# Minibinder design review: a bacterial GNAT acetyltransferase

The starting design is a 67-residue, three-helix minibinder set against a bacterial GNAT acetyltransferase domain-containing protein. All structures here are predictions, and every verdict on binding is computed from their interfaces, not measured.

Target sequence: MADKKDYEALFMEMHPGFFEREYIRSINEEWSYEEMILRLDEFDPDAYQKTFDSDISFGLFRGSPDELHAAVEQVIPDWVKLYDGKSRVYCGFVNGKIASFCMIEDMGEHLLEGQKIKIGGPGCVGTVPEYRNRGLGLVMVRDVTRILKEEGYDLSYIHYTGVAPWYAKLGYKTILKWNKHGIL

Starting binder sequence: SSSSSSESDSEETREVLRRFYQAIEADDSDELNSIIEYVRDNMPPEVAEDVLGYLEFRNPDYDFRPP

Here is the predicted structure of the unmutated complex.
């Protein structure tokens, strides 16, 4: 069973020099964040169910980059440059319009508990303000988590979250907490 | 814990964050909106800006953006 030292080593391999980055050093002293994982062999996507009206759908985004960037800009403009086409994008749609979005990220292979493991995760998760409070975002994350399971990933990894209880509804578990000064 | 003035401000911020976590866990949109209004109405402006910014970055399903 992995312990805190194992997860710290994983974090430092995935995010080298993290605590020396200017945007991390400028974080408010009071803020802390969490790293979370879900072991995909333990994930049951059917355990979380939500039914939507027929105007709501989910799937890989195949449309215009301009449409995607417009949706992302409504949530966090700084993420527009991160949606650069290198990762697949998964969306929730309302009447065919982008309502929620995230990337399906491949985070590579790493050593954990002496085993080589394949890690992926949802990245830059957001919901357009007009479409919030309908449960779209969490279903989208469930779907991305299911895709990673089906594609043979071992872990789904959430980096830099302030809303751990939200991801926890799908079975994600916190492995590390940190603030601007380091891992807690 | 200390009961100094700076400790009081930190304790209020921690209370707001605890309310936020509980509201997220409960899917309580009314409470989330109440927290935003409380922060805007009752905390010093510079503290409120920091707290609201933190909440905005972390709620993919709820609207916490300051006006």
């Amino acid at each position: 069973m992995a312990d805190k030292k194992d997860y710290e080593a994983l974090f430092m391999e995935m995010h080298p020099g993290f605590f020396e980055r200017e945007y991390i050093r400028s974080i408010n002293e009071e803020w802390s964040y969490e790293e979370m994982i879900l072991r995909l062999d333990e994930f049951d996507p059917d355990a979380y169910q939500k039914t939507f009206d027929s105007d709501i759908s989910f799937g890989l985004f195949r449309g215009s980059p301009d449409e995607l960037h417009a949706a992302v800009e409504q949530v966090i403009p700084d993420w527009v440059k991160l949606y650069d086409g290198k990762s697949r994008v998964y969306c929730g749609f309302v009447n065919g319009k982008i309502a929620s979005f995230c990337m399906i990220e491949d985070m590579g292979e790493h050593l954990l508990e002496g085993q080589k493991i394949k890690i992926g995760g949802p990245g830059c998760v957001g919901t357009v303000p007009e479409y919030r409070n309908r449960g779209l975002g969490l279903v989208m994350v469930r779907d991305v988590t299911r895709i990673l399971k089906e594609e043979g990933y071992d872990l789904s990894y959430i980096h830099y979250t302030g809303v751990a209880p939200w991801y926890a509804k799908l079975g994600y578990k916190t492995i590390l907490k940190w603030n601007k000064h380091g891992i807690l | 814990s200390s009961s100094s003035s700076s400790e009081s401000d930190s304790e209020e911020t921690r209370e707001v964050l605890r309310r936020f976590y509980q509201a997220i866990e409960a899917d309580d949109s009314d409470e989330l909106n109440s927290i935003i209004e409380y922060v805007r109405d009752n905390m010093p402006p510079e503290v409120a800006e920091d707290v609201l910014g933190y909440l905005e970055f972390r709620n993919p399903d709820y609207d916490f953006r300051p006006p």

On the binder's first helix, Thr13 and Leu17 rest against target Trp31, and Arg14 forms a salt bridge with target Glu30. Further along, Phe20, Tyr21, Ile24 and Glu25 cover a patch made of target Val163, Pro165 and Trp166, and Asp27 in the following loop pairs with target Lys169. The third helix runs from target Asn28 past Tyr33 to Ile76 and Gly162. Just beyond it, binder Pro60 and Asp61 meet target Trp166.

Each design is made from the best one so far, called the reference, and compared with it.

## Design 1: Tyr54Ala

Binder Tyr54, on the third helix, lies against target Trp31 and Tyr33 and hydrogen bonds to the backbone of target Ser32. With alanine in its place, the design is about as likely to bind, by the model, and the reference stays. The variant cannot be placed reliably, so its contacts cannot explain why losing the ring costs so little.

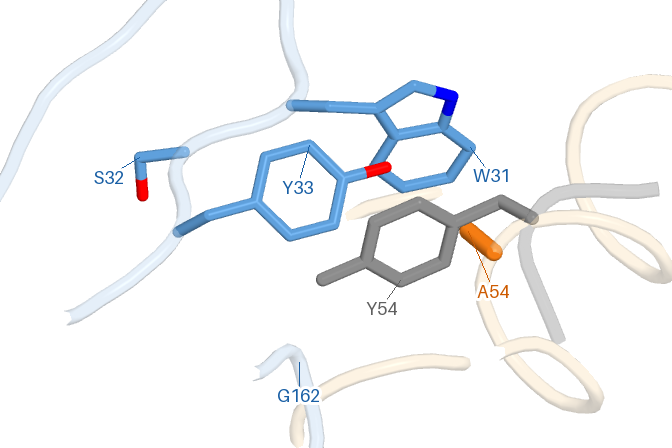
Tyr54Ala near target Trp31, Ser32 and Tyr33, with the old side chain gray, the new one orange and target residues blue. Dashes in these pictures mark polar contacts in a single prediction; the text counts only contacts that most of the models share.

## Design 2: Arg58Leu

One turn along, binder Arg58 contacts target Tyr33 and Gly162. The model finds the leucine variant about equally likely to bind, leaving the reference unchanged. Its position on the target is uncertain, but the result suggests that the positive charge brings little net benefit here.

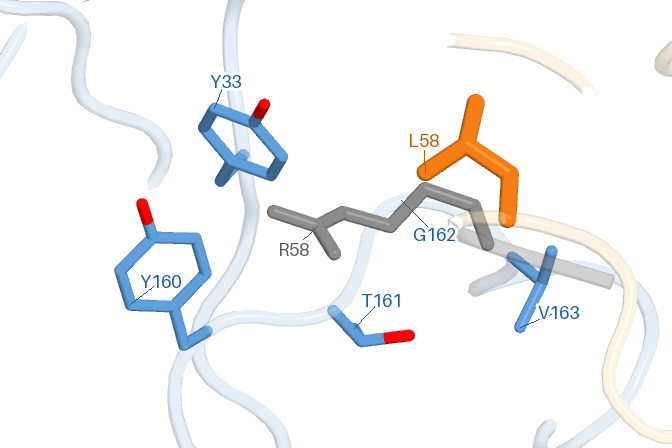
Arg58Leu beside target Tyr33, Tyr160 and Gly162.

## Design 3: Asp50Leu

Binder Asp50, also on the third helix, hydrogen bonds to target Asn28. Leucine makes the design less likely to bind, by the model, and is dropped. No dependable pose emerges. Leucine's side chain cannot make that bond, and a hydrophobic group may be poorly suited to this polar spot.

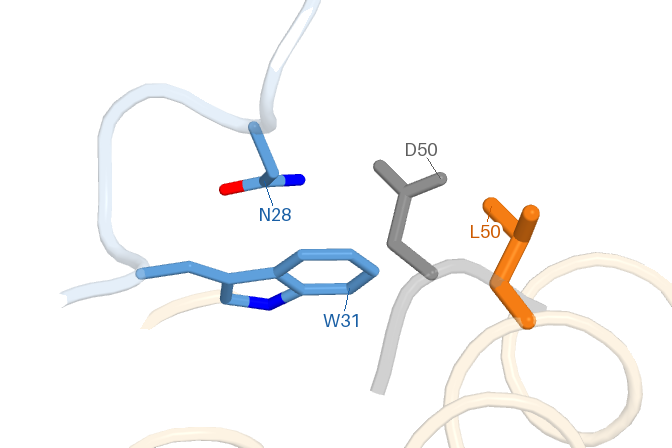
Asp50Leu with target Asn28 and Trp31.

## Design 4: Glu25Ala

Binder Glu25, at the end of the first helix, touches target Pro165 and hydrogen bonds through its backbone to target Lys169. By the model, the alanine variant is more likely to bind, and it becomes the reference.

Ala25 still touches target Pro165, though the backbone bond is absent from this prediction and the pose shifts. Binder Thr13 now reaches target Glu30 and binder Asp61 reaches target Gly137, while binder Asp50 lets go of target Asn28. A small nonpolar side chain may sit more easily against the proline than a charged one, letting the binder settle differently.

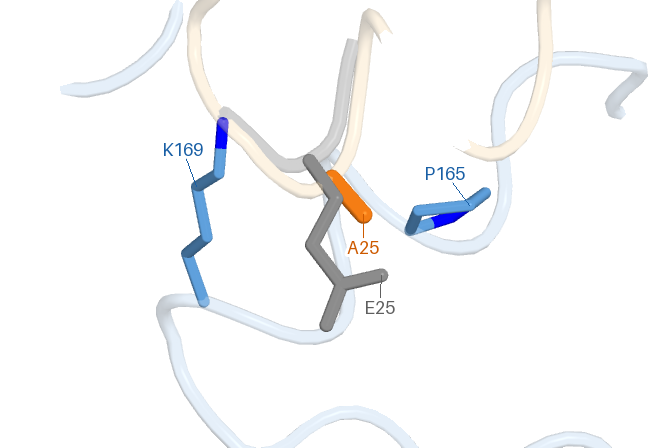
Glu25Ala next to target Pro165 and Lys169.

## Design 5: Phe57Arg

Binder Phe57 presses against target Ile76 from the third helix. Replacing it with arginine gives a design that the model considers less likely to bind, so phenylalanine stays. Arg57 only grazes target Ile76, Trp79 and Tyr160. This largely hydrophobic pocket probably suits a flat, nonpolar ring better than a flexible, charged chain.

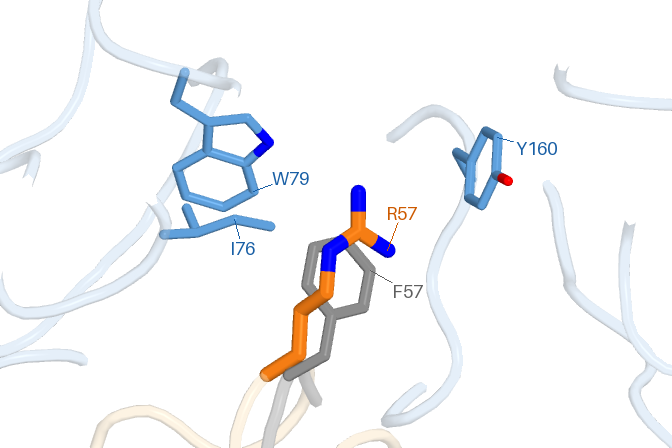
Phe57Arg facing target Ile76, Trp79 and Tyr160.

## Design 6: Ala25Pro/Tyr62Trp

Binder Ala25 touches target Pro165, while Tyr62, in the loop after the third helix, brushes target Arg132, Asn133 and Lys169. The double mutant is far less likely to bind, by the model, and is set aside. It has no trustworthy placement. Proline could distort the helix end, or tryptophan could crowd the loop, and the two effects cannot be separated.

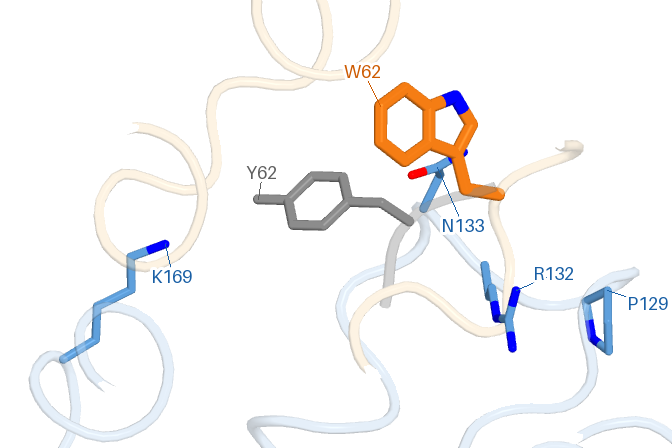
Tyr62Trp, with the variant laid onto the earlier design's pose, near target Arg132, Asn133 and Lys169.

## Design 7: Arg14Lys/Asp27Thr

Both binder residues form salt bridges, Arg14 with target Glu30 and Asp27 with target Lys169. The model rates this pair of mutations much less likely to bind, and neither is kept. The pose is unresolved. Lysine retains the charge but lacks arginine's broad hydrogen-bonding head, and threonine has no charge, so either pairing could have suffered.

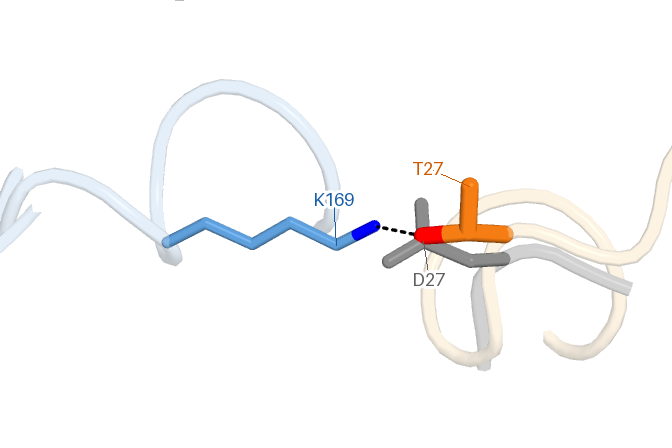
Asp27Thr opposite target Lys169.

## Design 8: Arg58Glu/Asp61Glu

In the reference, binder Arg58 contacts target Tyr33, Tyr160 and Gly162 and bonds to the Tyr160 backbone. Binder Asp61 sits against target Gly135, Gly137 and Trp166, hydrogen bonding to Trp166 and the backbones of Asn133, Gly137 and Leu138. With glutamate at both positions, the design is far more likely to bind, by the model, and takes over as the reference.

Glu58 stays against target Tyr33 and Gly162 and now bonds to the Gly162 backbone. Glu61 keeps the aspartate's contacts, adding a touch on target Thr127 and a bond to the backbone of target Leu136. Binder Tyr62 also comes to rest on target Trp166.

Target Leu136, Gly137 and Leu138 begin a helix, where exposed backbone NH groups make a natural site for an anion. The longer glutamate may reach into it better, although the gain belongs to the two mutations together.

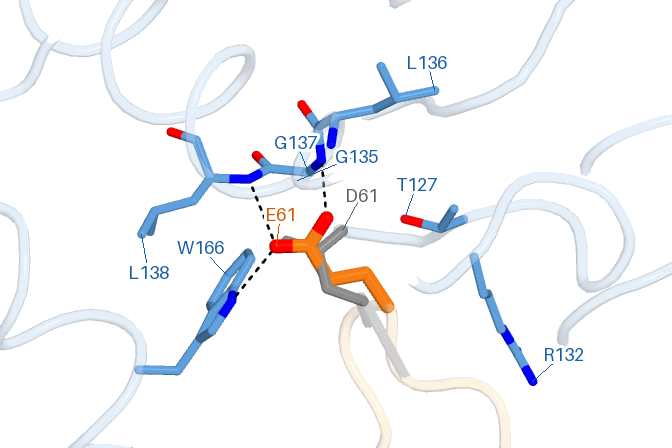
Asp61Glu among target Thr127, Gly135, Leu136, Gly137, Leu138 and Trp166.

## Design 9: Ile24Trp/Tyr62Gln

Binder Ile24 nestles against target Pro165 and Trp166, its backbone bonded to target Lys169, and binder Tyr62 also leans on Trp166. This design is much less likely to bind in the model's estimate, so the reference holds. No clear binding arrangement is predicted. Tryptophan may be too large for the isoleucine's place, and glutamine gives up an aromatic contact.

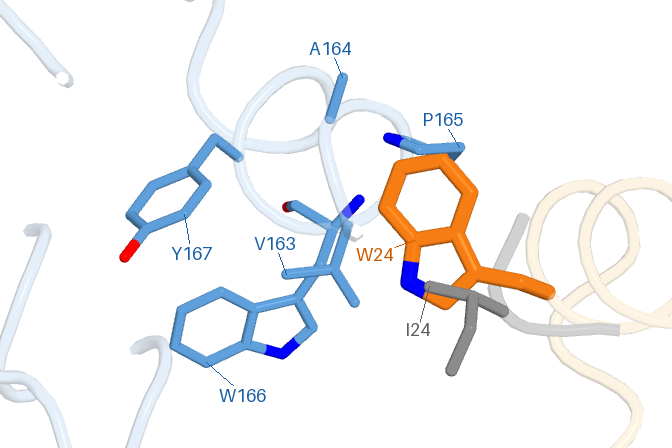
Ile24Trp, with the variant laid onto the earlier design's pose, by target Val163, Pro165 and Trp166.

## Design 10: Asp27Glu/Glu61Met

Binder Asp27 pairs with target Lys169, and binder Glu61 bonds to target Trp166 and the backbone from Leu136 to Leu138. By the model, the variant is far less likely to bind, and it is not carried forward. Its placement is again uncertain. Methionine cannot replace a carboxylate among backbone NH groups, which seems the likelier cause, though the longer acid at position 27 is not tested alone.

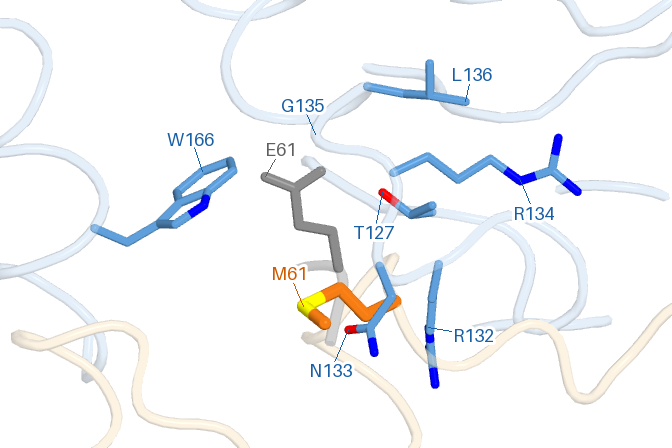
Glu61Met, with the variant laid onto the earlier design's pose, near target Thr127, Gly135, Leu136 and Trp166.

## Design 11: Glu58Gln/Glu61Tyr

Binder Glu58 touches target Tyr33 and bonds to the backbone of target Gly162, while binder Glu61 occupies the anion site. Changing both leaves the design far less likely to bind, by the model, and the glutamates remain.

The pose shifts. Gln58 merely touches target Gly162, and Tyr61 lies against target Val125 with none of the glutamate's hydrogen bonds. Binder Pro60 and Asp63 lose their backbone bonds to target Thr127 and Asn133, respectively. A bulky neutral ring probably cannot anchor this loop, though the glutamine may share in the loss.

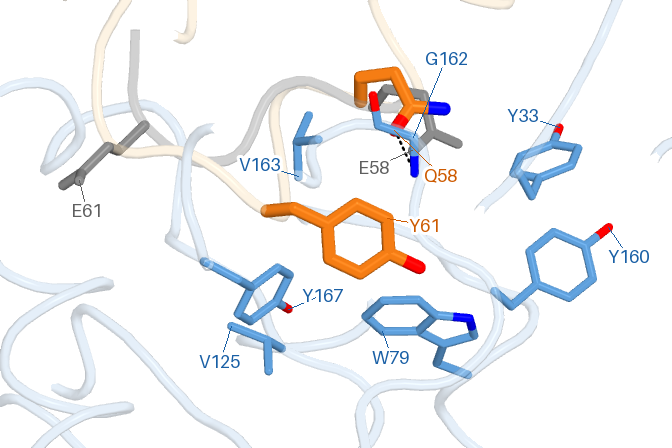
Glu58Gln/Glu61Tyr, with the old binder laid onto the new pose, near target Tyr33, Val125 and Gly162.

## Design 12: Ser29Ile/Glu58Asn

Binder Ser29, on the second helix, has no lasting contact with the target, and binder Glu58 lies against target Tyr33 and Gly162. The model judges this combination more likely to bind, making it the new reference.

Ile29 reaches target Asn133. Asn58 leaves target Tyr33 but keeps the hydrogen bond to the Gly162 backbone, and binder Phe57 gains a contact with target Tyr160. The shorter side chain may let the helix sit closer, or the isoleucine may add useful surface; neither can be credited alone.

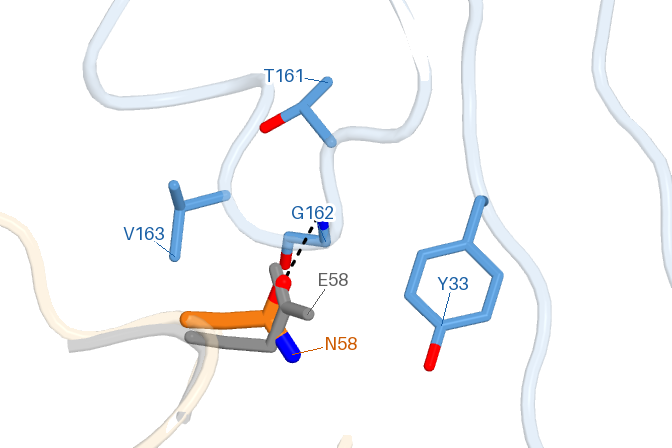
Glu58Asn beside target Tyr33 and Gly162.

## Design 13: Asp27Thr/Val51Ala

Binder Asp27 holds its salt bridge with target Lys169, while Val51, on the third helix, only skims target Trp31. The resulting design is much less likely to bind, by the model, and is discarded.

Thr27 makes a neutral hydrogen bond to Lys169, and Ala51 remains marginal to Trp31. Binder Glu61 loses target Thr127, while binder Asp63 picks up target Arg132. Losing the charge pair is a plausible cause, but the smaller alanine could also loosen the binder's own helices.

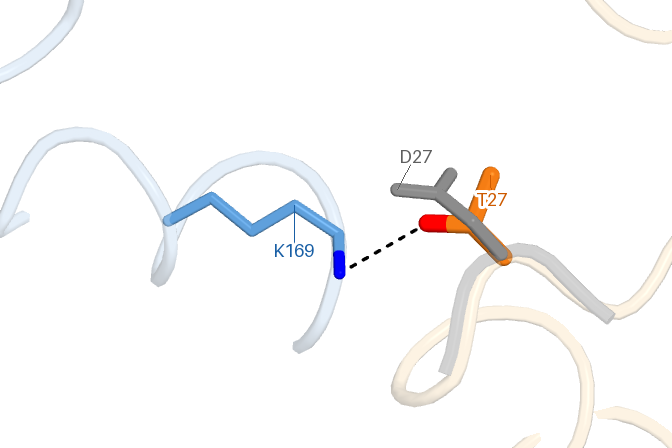
Asp27Thr with target Lys169.

## Design 14: Tyr54Phe/Tyr62Ala

Binder Tyr54 contacts target Trp31 and Tyr33 and bonds to the Ser32 backbone, and binder Tyr62 rests on target Trp166. The model makes this variant far less likely to bind, so both tyrosines stay.

Phe54 keeps the ring contacts without the hydrogen bond. Ala62 leaves Trp166 and just brushes target Arg132. Binder Glu61 loses its bond to target Leu138, and the backbone bond from binder Ala25 to target Lys169, present in the reference, disappears. Since Tyr54Ala changed little in the starting design, the ring lost at position 62 may matter more, though the backgrounds differ.

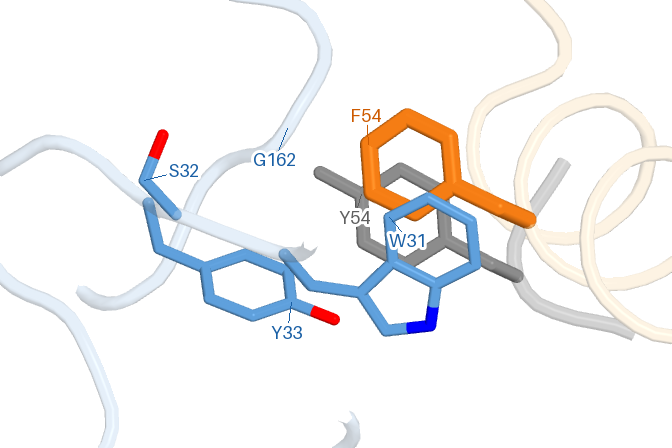
Tyr54Phe against target Trp31, Ser32 and Tyr33.

## Design 15: Arg65Ser

Binder Arg65, in the tail, sits close to another positive charge, target Arg132. With serine, the design is about as likely to bind, by the model, and the reference keeps its arginine. Ser65 makes no consistent target contact, and binder Ile29 slips off target Asn133. Any repulsion relieved is probably small or offset by that loss.

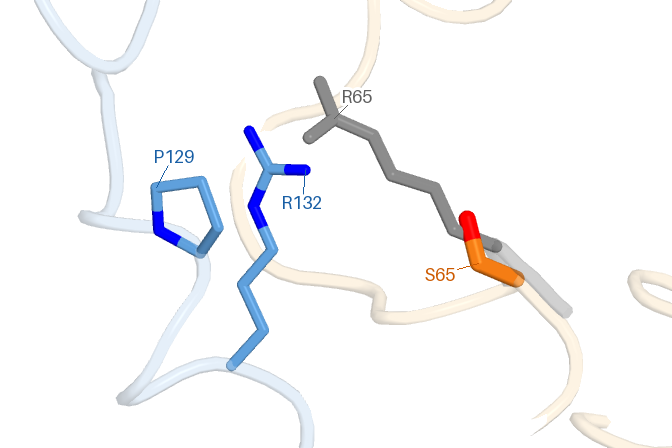
Arg65Ser near target Pro129 and Arg132.

## Design 16: Tyr21Arg/Asn58Glu

Binder Tyr21 lies on target Pro165, and binder Asn58 bonds to the backbone of target Gly162. By the model, this design is far less likely to bind, and it is not adopted.

Arg21 still touches Pro165 and adds a salt bridge to target Glu34, while Glu58 keeps the Gly162 bond and regains target Tyr33. Binder Asp50, Pro60 and Asp63 also gain contacts. However, binder Ala25 loses target Lys169, Phe57 loses target Tyr160, and Glu61 loses target Thr127. The additions apparently fail to make up for a changed fit, to which either mutation may contribute.

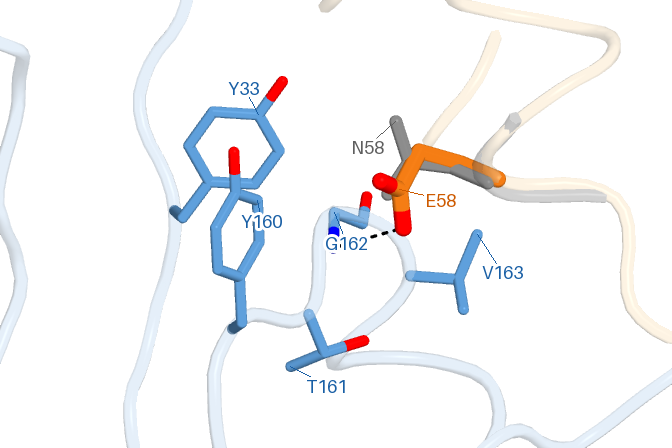
Asn58Glu alongside target Tyr33, Tyr160 and Gly162.

## Design 17: Tyr54Phe/Asn58Glu

Binder Tyr54 bonds to the backbone of target Ser32 while touching Trp31 and Tyr33, and binder Asn58 bonds to that of target Gly162. Together, the mutations make the design much less likely to bind, by the model, and the reference stands.

Phe54 keeps its aromatic neighbors but loses the Ser32 bond, and Glu58 contacts target Tyr33 and Gly162. Binder Asp50 regains target Asn28, but Ala25 again loses target Lys169 and Glu61 loses target Thr127. Glu58 was part of an earlier improvement, so it seems tolerable in some settings; the contacts do not clearly account for so large a drop.

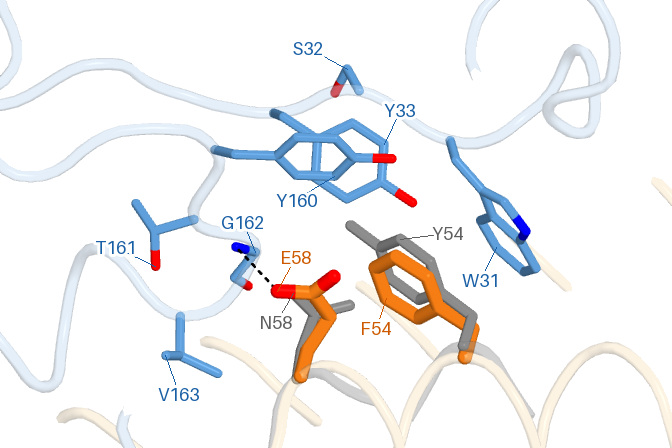
Tyr54Phe/Asn58Glu with target Trp31, Ser32, Tyr33 and Gly162.

## The resulting binder

The best overall is Design 12, which differs from the start by Glu25Ala/Ser29Ile/Arg58Asn/Asp61Glu. It is far more likely to bind than the starting design, by the model, and its interface is predicted with confidence.

Final binder sequence: SSSSSSESDSEETREVLRRFYQAIAADDIDELNSIIEYVRDNMPPEVAEDVLGYLEFNNPEYDFRPP

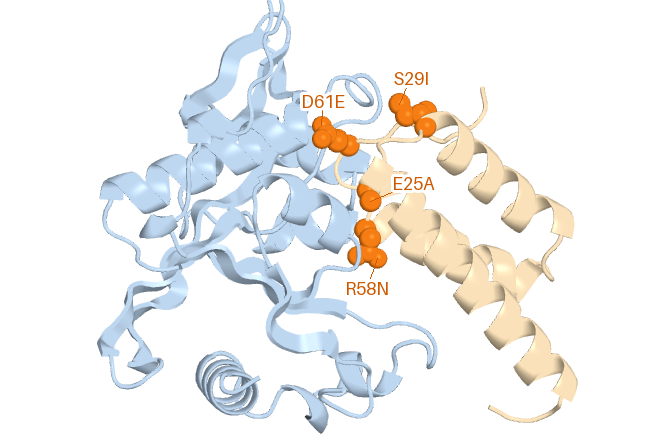
The whole final complex, with the target pale blue, the binder pale orange and side chains that differ from the start as orange spheres.

## What this target wants

The predictions favor a carboxylate at binder position 61, preferably glutamate, reaching target Trp166 and the backbone from Leu136 to Leu138. They also favor binder Asp27 opposite target Lys169 and Tyr62 against target Trp166. Every design replacing Glu61, Asp27 or Tyr62 fares far worse in the model, although each also carries another mutation.

Single mutations support a small residue such as alanine at binder position 25 beside target Pro165, a nonpolar ring at 57 against target Ile76, and aspartate over leucine at 50. The best prediction has asparagine at 58, bonded to the target's Gly162 backbone, together with isoleucine at 29. It also retains binder Arg14 at target Glu30, Tyr21 and Ile24 on target Pro165, and Tyr54 beside target Trp31 and Tyr33, though their individual worth is less certain.

The predictions argue against neutral or bulky residues in the anion site and against arginine in the pocket at target Ile76. They show no benefit from replacing binder Arg65 with serine, and suggest that new polar contacts count for little when the central fit is disturbed.